# Mutating a minibinder against a suppressor of fused domain protein

The target is a suppressor of fused domain protein from Promicromonospora, possibly a single domain of it.

Target sequence: MSLIDHFEQRLGRISGGVRKMDGLQIAHYENGRFHDVESWSTLGMSRHILTVRGTGNRYVLEAFLAVRKIPEELTADMGRCVEWIANEMVGRHEARIRGDVQQLPGVIHPLSVLDSIYFANPVYYDEEFYSVELEPNGQSAGIVWLIPVGPREARYVREHGWQRFEEQLERSDPDLLDVTRNEIV

Starting binder: MTEEEIRTWPTDRLKSIVAYMKRNGFSDEEIEELRERYDELLEEYVKTGDPRGLNRFVREFLRRR

Predicted complex (target, then binder):
């Protein structure tokens, strides 16, 4: 099963607008598992072996963002967000994995407070989605879910740890696909 | 990342915001006001690393209508 097939089975068909920048592609998906959700993913970030700062652990990753339908004028911003995050990881040779938080150069949506990305396992999807075998009997890539979060949520993760933040997410059960949602902390 | 690369998304975002404003009935005067202040606040973000002023301005401006 190819990387593209792996994403399309969950995120929907590539709807066009595959962007190419410096050997990294950003694909746009529609009509996937969730009603009124559009998604964007990396294709080719997994060509790079990335390292977690501090531990030295090595990862091969692809990333995706999934959002409830937004005005068409703003859809390019979602792909740009994924591209920017991927370029940061690849350019710094640093992996971002579950529990990491990174501030964006702006809010994800003009009417939103969500200005950061929380990196997560894709818990809205089946467990087979969490990784993809890139070649038969070869290396697998981990799939990281990019979750827009607000400045209070980002600070909460830094101050209390990601495990406590995920407990708050389970308790509040916000719609993490709604980029205009209120913060839960 | 180069300074140009850091600015790429905020620059494209401004185009998207302007398109959104036109569709939602903002006047040319309002759009020009946002553009001028956005550029100033983007420079502050690039210099300080803190986008909160830029983000707050855009959100409050768009909530006018």
């Amino acid at each position: 099963m190819s990387l593209i097939d792996h994403f399309e089975q969950r995120l929907g068909r590539i709807s066009g607008g595959v962007r190419k920048m410096d050997g990294l592609q950003i694909a746009h998906y529609e009509n996937g598992r969730f009603h009124d959700v559009e998604s964007w993913s990396t294709l080719g970030m997994s060509r790079h072996i990335l390292t977690v700062r501090g531990t030295g652990n090595r990862y091969v990753l692809e990333a995706f963002l999934a959002v409830r339908k937004i005005p068409e004028e703003l859809t390019a911003d979602m792909g740009r967000c994924v591209e920017w995050i991927a370029n940061e990881m690849v350019g710094r040779h640093e992996a971002r994995i579950r529990g990491d938080v990174q501030q964006l150069p702006g809010v994800i949506h003009p009417l939103s407070v969500l200005d950061s990305i929380y990196f997560a396992n894709p818990v809205y999807y089946d467990e087979e989605f969490y990784s993809v075998e890139l070649e038969p009997n070869g290396q697998s890539a981990g799939i990281v879910w990019l979750i827009p979060v607000g400045p209070r949520e980002a600070r909460y993760v830094r101050e209390h740890g990601w495990q406590r933040f995920e407990e708050q997410l389970e308790r509040s059960d916000p719609d993490l696909l709604d980029v205009t949602r209120n913060e839960i902390v | 990342m180069t300074e140009e690369e850091i600015r790429t998304w905020p620059t494209d975002r401004l185009k998207s915001i302007v398109a959104y404003m036109k569709r939602n009935g903002f006047s040319d005067e309002e759009i020009e006001e946002l553009r001028e202040r956005y550029d100033e606040l983007l420079e502050e973000y690039v210099k300080t690393g803190d986008p909160r002023g830029l983000n707050r301005f855009v959100r409050e401006f768009l909530r006018r209508r």

All structures and binding outcomes here are computed predictions, not laboratory measurements.

## Trial 1: Asp12 to Gln

Problem: What follows from mutating Asp12 to Gln in the binder's first helix?

Solution: The predicted effect is neutral, and the starting design remains the running best. Neither version is placed reliably on the target, so there are no contacts to compare.

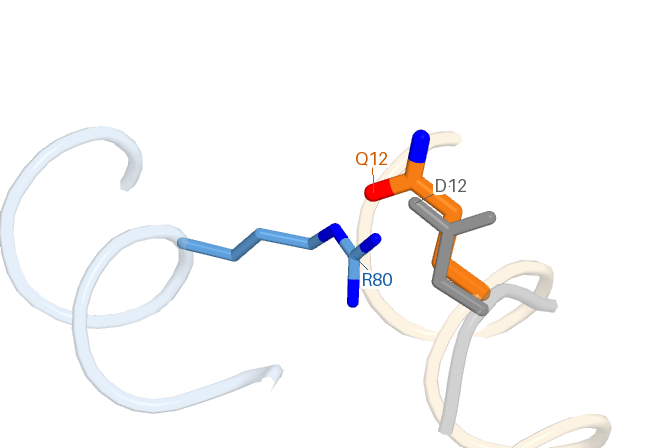
Asp12 to Gln with target Arg80, showing the old side chain in gray, the new in orange and target residues in blue. Dashes in these pictures mark polar contacts in a single prediction; the text counts only contacts that most of the models share.

## Trial 2: Met1 to Pro

Problem: How does Met1 to Pro, at the binder's N-terminus, fare?

Solution: It ranks higher and becomes the running best. The binder now settles into a defined position, but Pro1 makes no consistent contact with the target, so its contacts do not explain the gain.

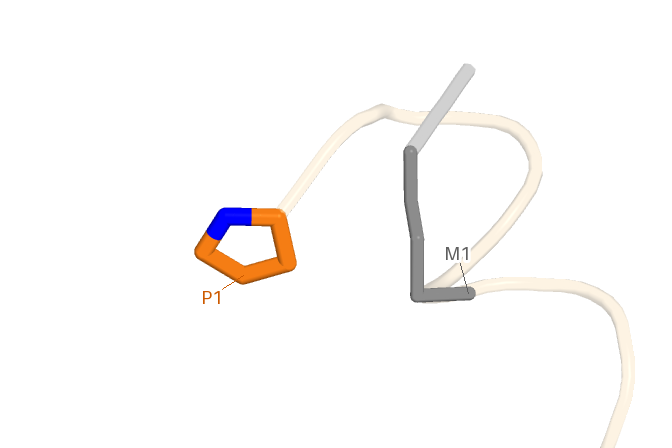
Met1 to Pro, with the old binder laid onto the new pose and no target residue near enough to draw.

## Trial 3: Trp9 to Val

Problem: What does Trp9 to Val do in the binder's first helix?

Solution: It brings a large predicted loss and is dropped. Trp9 lies against target Arg80, Cys81, Trp84, Leu104 and Pro105, bridging a helix and a loop. With valine, which is probably too small to span them, the binder's placement becomes uncertain.

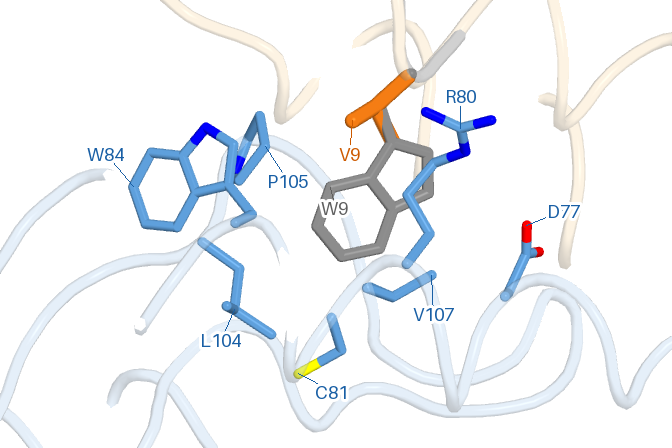
Trp9 to Val, laid onto the earlier pose, with target Arg80, Cys81, Trp84, Leu104 and Pro105.

## Trial 4: Arg23 to Lys

Problem: Does Arg23 to Lys, late in the binder's first helix, matter?

Solution: The modelled interaction is about the same, and Arg23 stays. Both long, positive side chains rest against target Glu73 and form a salt bridge with it.

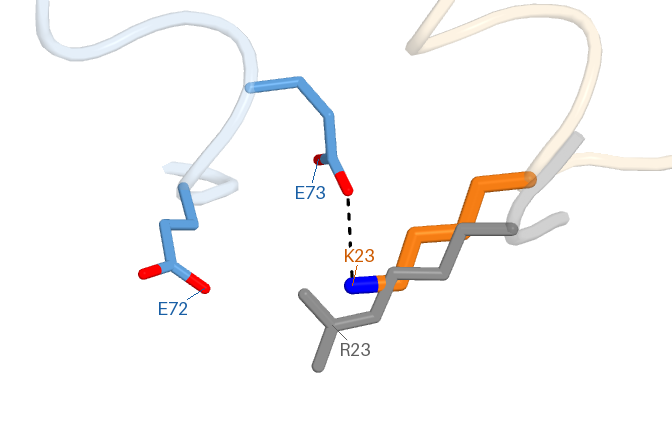
Arg23 to Lys with target Glu72 and Glu73.

## Trial 5: Arg23 to Tyr

Problem: What about Arg23 to Tyr at the same binder position?

Solution: This variant is expected to be a much weaker binder and is discarded. No reliable pose emerges. Tyrosine cannot form the salt bridge to target Glu73 that arginine and lysine share, suggesting that positive charge matters here.

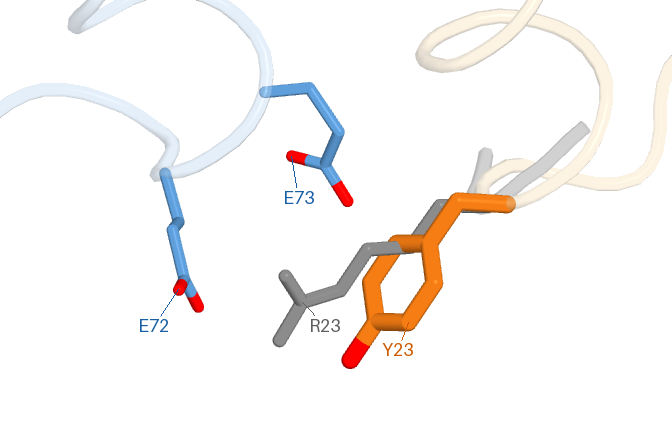
Arg23 to Tyr with target Glu72 and Glu73.

## Trial 6: Arg13 to Leu

Problem: How does the design respond to Arg13 to Leu in its first helix?

Solution: The predicted effect is positive, and Leu13 joins the running best. Arg13 has a salt bridge to target Asp77 and hydrogen bonds to the backbone of Val107 and Ile108, whereas leucine only grazes target Asp77, Arg80, Val107 and Pro110.

Elsewhere, binder Pro1 and Glu5 reach target Pro105 and Trp84, respectively, while binder Asp12 loses its salt bridge to target Arg80. Burying a charge is costly, which may favor leucine, but the contacts alone do not explain the result.

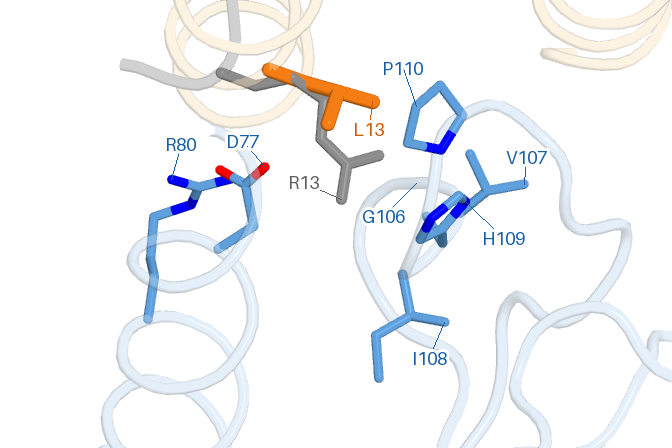
Arg13 to Leu with target Asp77, Arg80, Val107, Ile108 and Pro110.

## Trial 7: Ile17 to Ser

Problem: What comes of Ile17 to Ser, a helical turn further along the binder?

Solution: A large predicted gain makes this the running best. Isoleucine presses on target Pro110, which serine only brushes. Binder Leu13 now packs against target His109 and Pro110, and binder Tyr20 against target Leu111, although the binder's Pro1 and Glu5 contacts lapse. The smaller residue may let its neighbors settle against the target loop.

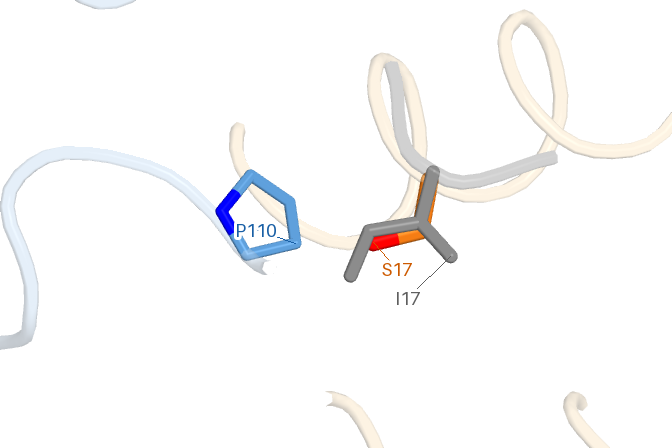
Ile17 to Ser with target Pro110.

## Trial 8: Asn55 to Gln

Problem: What is the effect of Asn55 to Gln in the binder's third helix?

Solution: The design ranks far lower, so Asn55 stays. Both residues touch target Val107, and the longer glutamine adds a hydrogen bond to its backbone. Binder Leu13 also reaches that valine. These added contacts leave the loss unexplained.

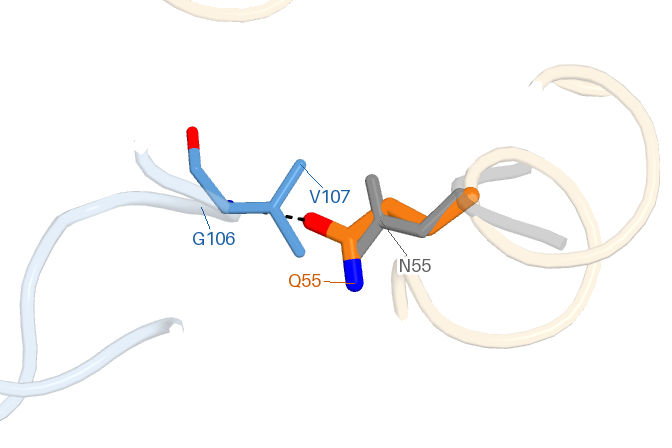
Asn55 to Gln with target Gly106 and Val107.

## Trial 9: Tyr45 to Glu

Problem: How does Tyr45 to Glu play out in the binder's second helix?

Solution: The modelled interaction gets much weaker, and Tyr45 is retained. Tyrosine hydrogen-bonds to the backbone of target Pro105, while the glutamate variant has no dependable pose. Shorter and normally unable to donate a hydrogen bond, glutamate probably cannot replace that link.

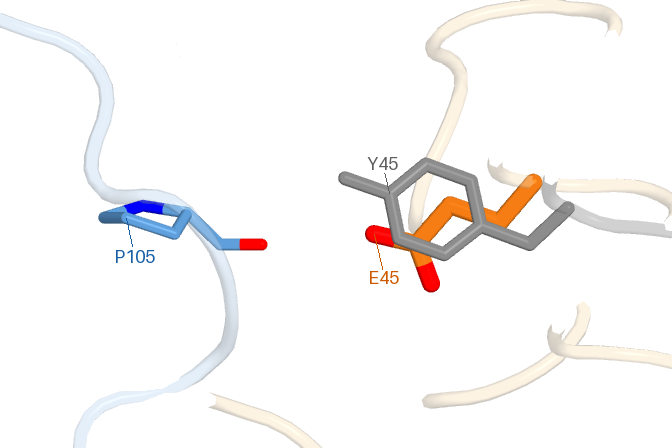
Tyr45 to Glu with target Pro105.

## Trial 10: Leu13 to Trp

Problem: Where does the binder mutation Leu13 to Trp rank?

Solution: It ranks far lower and is set aside. Tryptophan keeps leucine's contacts with target His109 and Pro110, adds Ala76, Arg80 and Ile108, and hydrogen-bonds to the Val107 backbone. However, binder Ser16, Ala19 and Tyr20 lose contacts with target Asp77, Glu73 and Pro71, respectively. The bulky ring may lever that part of the helix away.

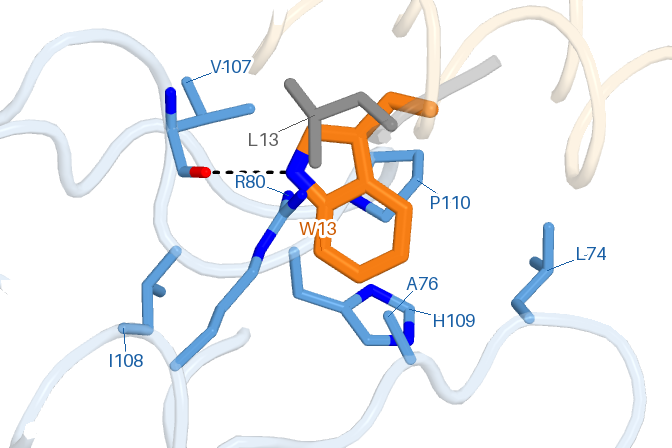
Leu13 to Trp with target Ala76, Arg80, Val107, Ile108, His109 and Pro110.

## Trial 11: Ala19 to Pro

Problem: What happens with Ala19 to Pro, within the binder's first helix?

Solution: The predicted effect is strongly negative, and Ala19 stays. Alanine sits against target Glu73, but proline has no lasting target contact. Binder Arg23 also loses its salt bridge to target Glu72, and binder Leu13 leaves target His109. Proline lacks the backbone NH that helices rely on and probably distorts this one.

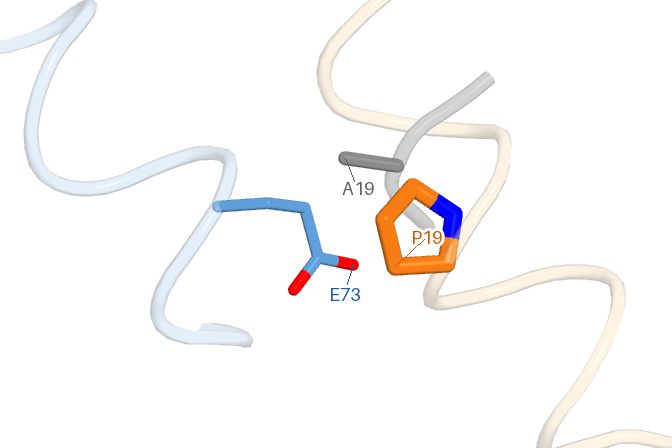
Ala19 to Pro with target Glu73.

## Trial 12: Leu13 to Tyr

Problem: What does Leu13 to Tyr mean for the binder?

Solution: It is expected to be a much weaker binder, so Leu13 remains. Leucine fits against target His109 and Pro110, while the tyrosine variant cannot be placed reliably. Together with the arginine and tryptophan results, this suggests a site suited to a compact, nonpolar side chain.

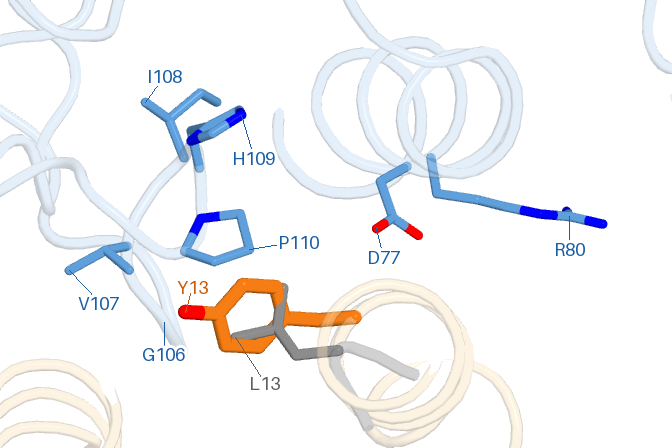
Leu13 to Tyr with target Val107, Ile108, His109 and Pro110.

## Trial 13: Arg63 to Lys

Problem: Does Arg63 to Lys, in the binder's third helix, shift the ranking?

Solution: It ranks about level, and the running best is unchanged. Arginine hydrogen-bonds to the backbone of target Leu111, a residue that lysine scarcely reaches. That bond therefore seems dispensable.

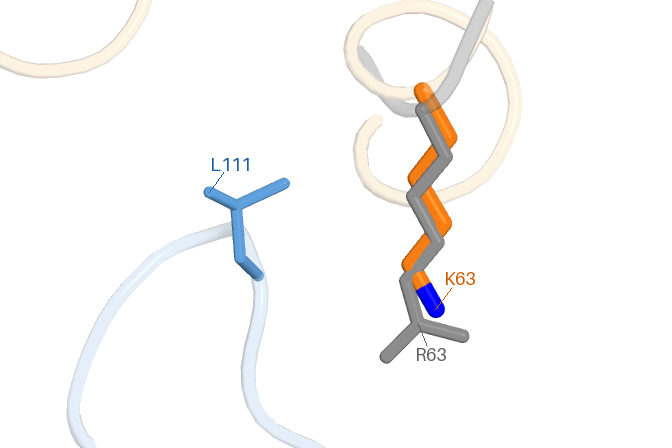
Arg63 to Lys with target Leu111.

## Trial 14: Trp9 to Asp

Problem: What results from the binder mutation Trp9 to Asp?

Solution: The predicted loss is large, and Trp9 is kept. By now tryptophan also touches target Gly106 and hydrogen-bonds to the Val107 backbone. As with valine, the modelled pose becomes unreliable with aspartate. Both replacements lack the broad ring that appears to anchor the binder.

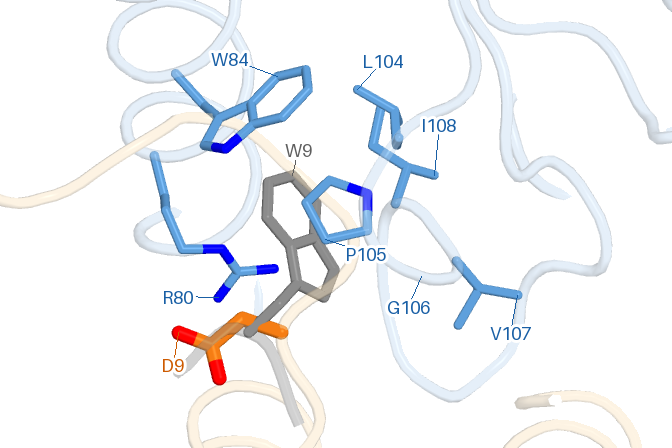
Trp9 to Asp, laid onto the earlier pose, with target Arg80, Trp84 and Leu104 through Ile108.

## Trial 15: Tyr20 to Ala

Problem: How does Tyr20 to Ala fare in the binder's first helix?

Solution: The modelled interaction gets far weaker, so Tyr20 stays. Its ring spans target Pro71 and Leu111, whereas alanine meets Glu73 and Leu74. Binder Asp12, Ser16 and Ala19 also lose contacts, suggesting that the helix shifts without the ring's support.

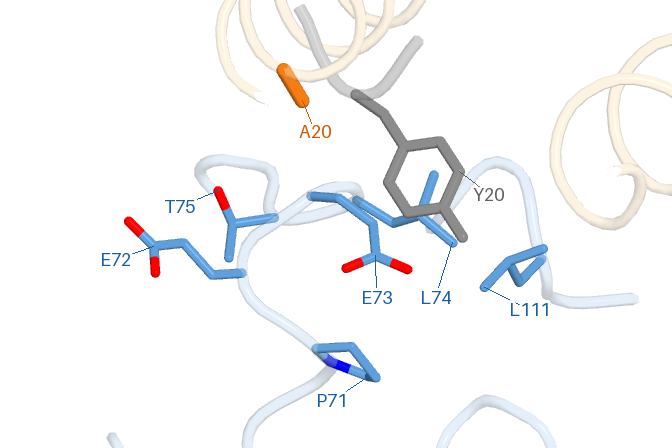
Tyr20 to Ala with target Pro71, Glu73, Leu74 and Leu111.

## Trial 16: Pro10 to Asn

Problem: What follows from Pro10 to Asn in the binder's first helix?

Solution: A predicted gain makes this the running best. Proline has no persistent target contact, while asparagine hydrogen-bonds to the backbone of target Pro105, plausibly helping to secure that loop. Binder Tyr20 also gains target Leu74. The binder's Pro1 and Glu5 contacts return, but they also appear in several lower-ranked variants and say little alone.

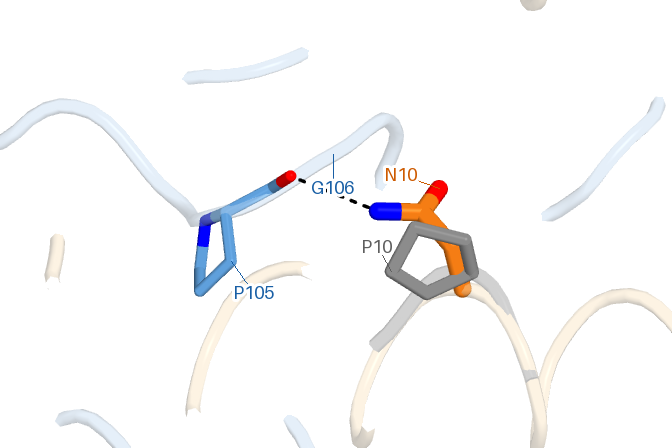
Pro10 to Asn with target Pro105 and Gly106.

## The final design

The overall best carries Met1 to Pro, Pro10 to Asn, Arg13 to Leu and Ile17 to Ser. It ranks far higher than the start and has a confidently predicted interface.

Final binder: PTEEEIRTWNTDLLKSSVAYMKRNGFSDEEIEELRERYDELLEEYVKTGDPRGLNRFVREFLRRR

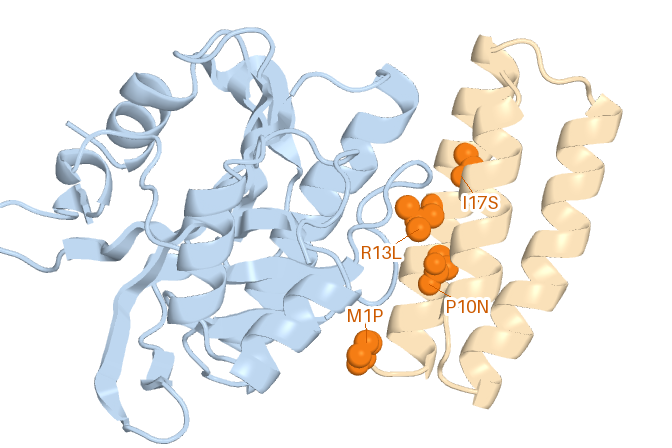
The final complex, with the target pale blue, the binder pale orange and mutated side chains as orange spheres.

## What the target wants

The predictions favor a binder helix lying between the target's helical surface from Glu72 to Trp84 and its loop from Leu104 to Val113. On the binder, they favor a broad aromatic anchor at Trp9, a compact nonpolar Leu13, a small Ser17, a ring at Tyr20, and a positive residue at 23 facing the target's glutamates.

Binder Asn10 and Tyr45 supply hydrogen bonds to the backbone of target Pro105. Binder Asn55, Arg59 and Leu62 line the same loop, though the last two are untested, and position 63 accepts arginine or lysine. Pro1 is favored for unclear reasons.

The predictions argue against shrinking binder positions 9 or 20, aromatic rings at 13, proline at 19, tyrosine at 23, glutamate at 45 and glutamine at 55. They appear to reward the fit of the whole helix more than extra contacts from any one side chain.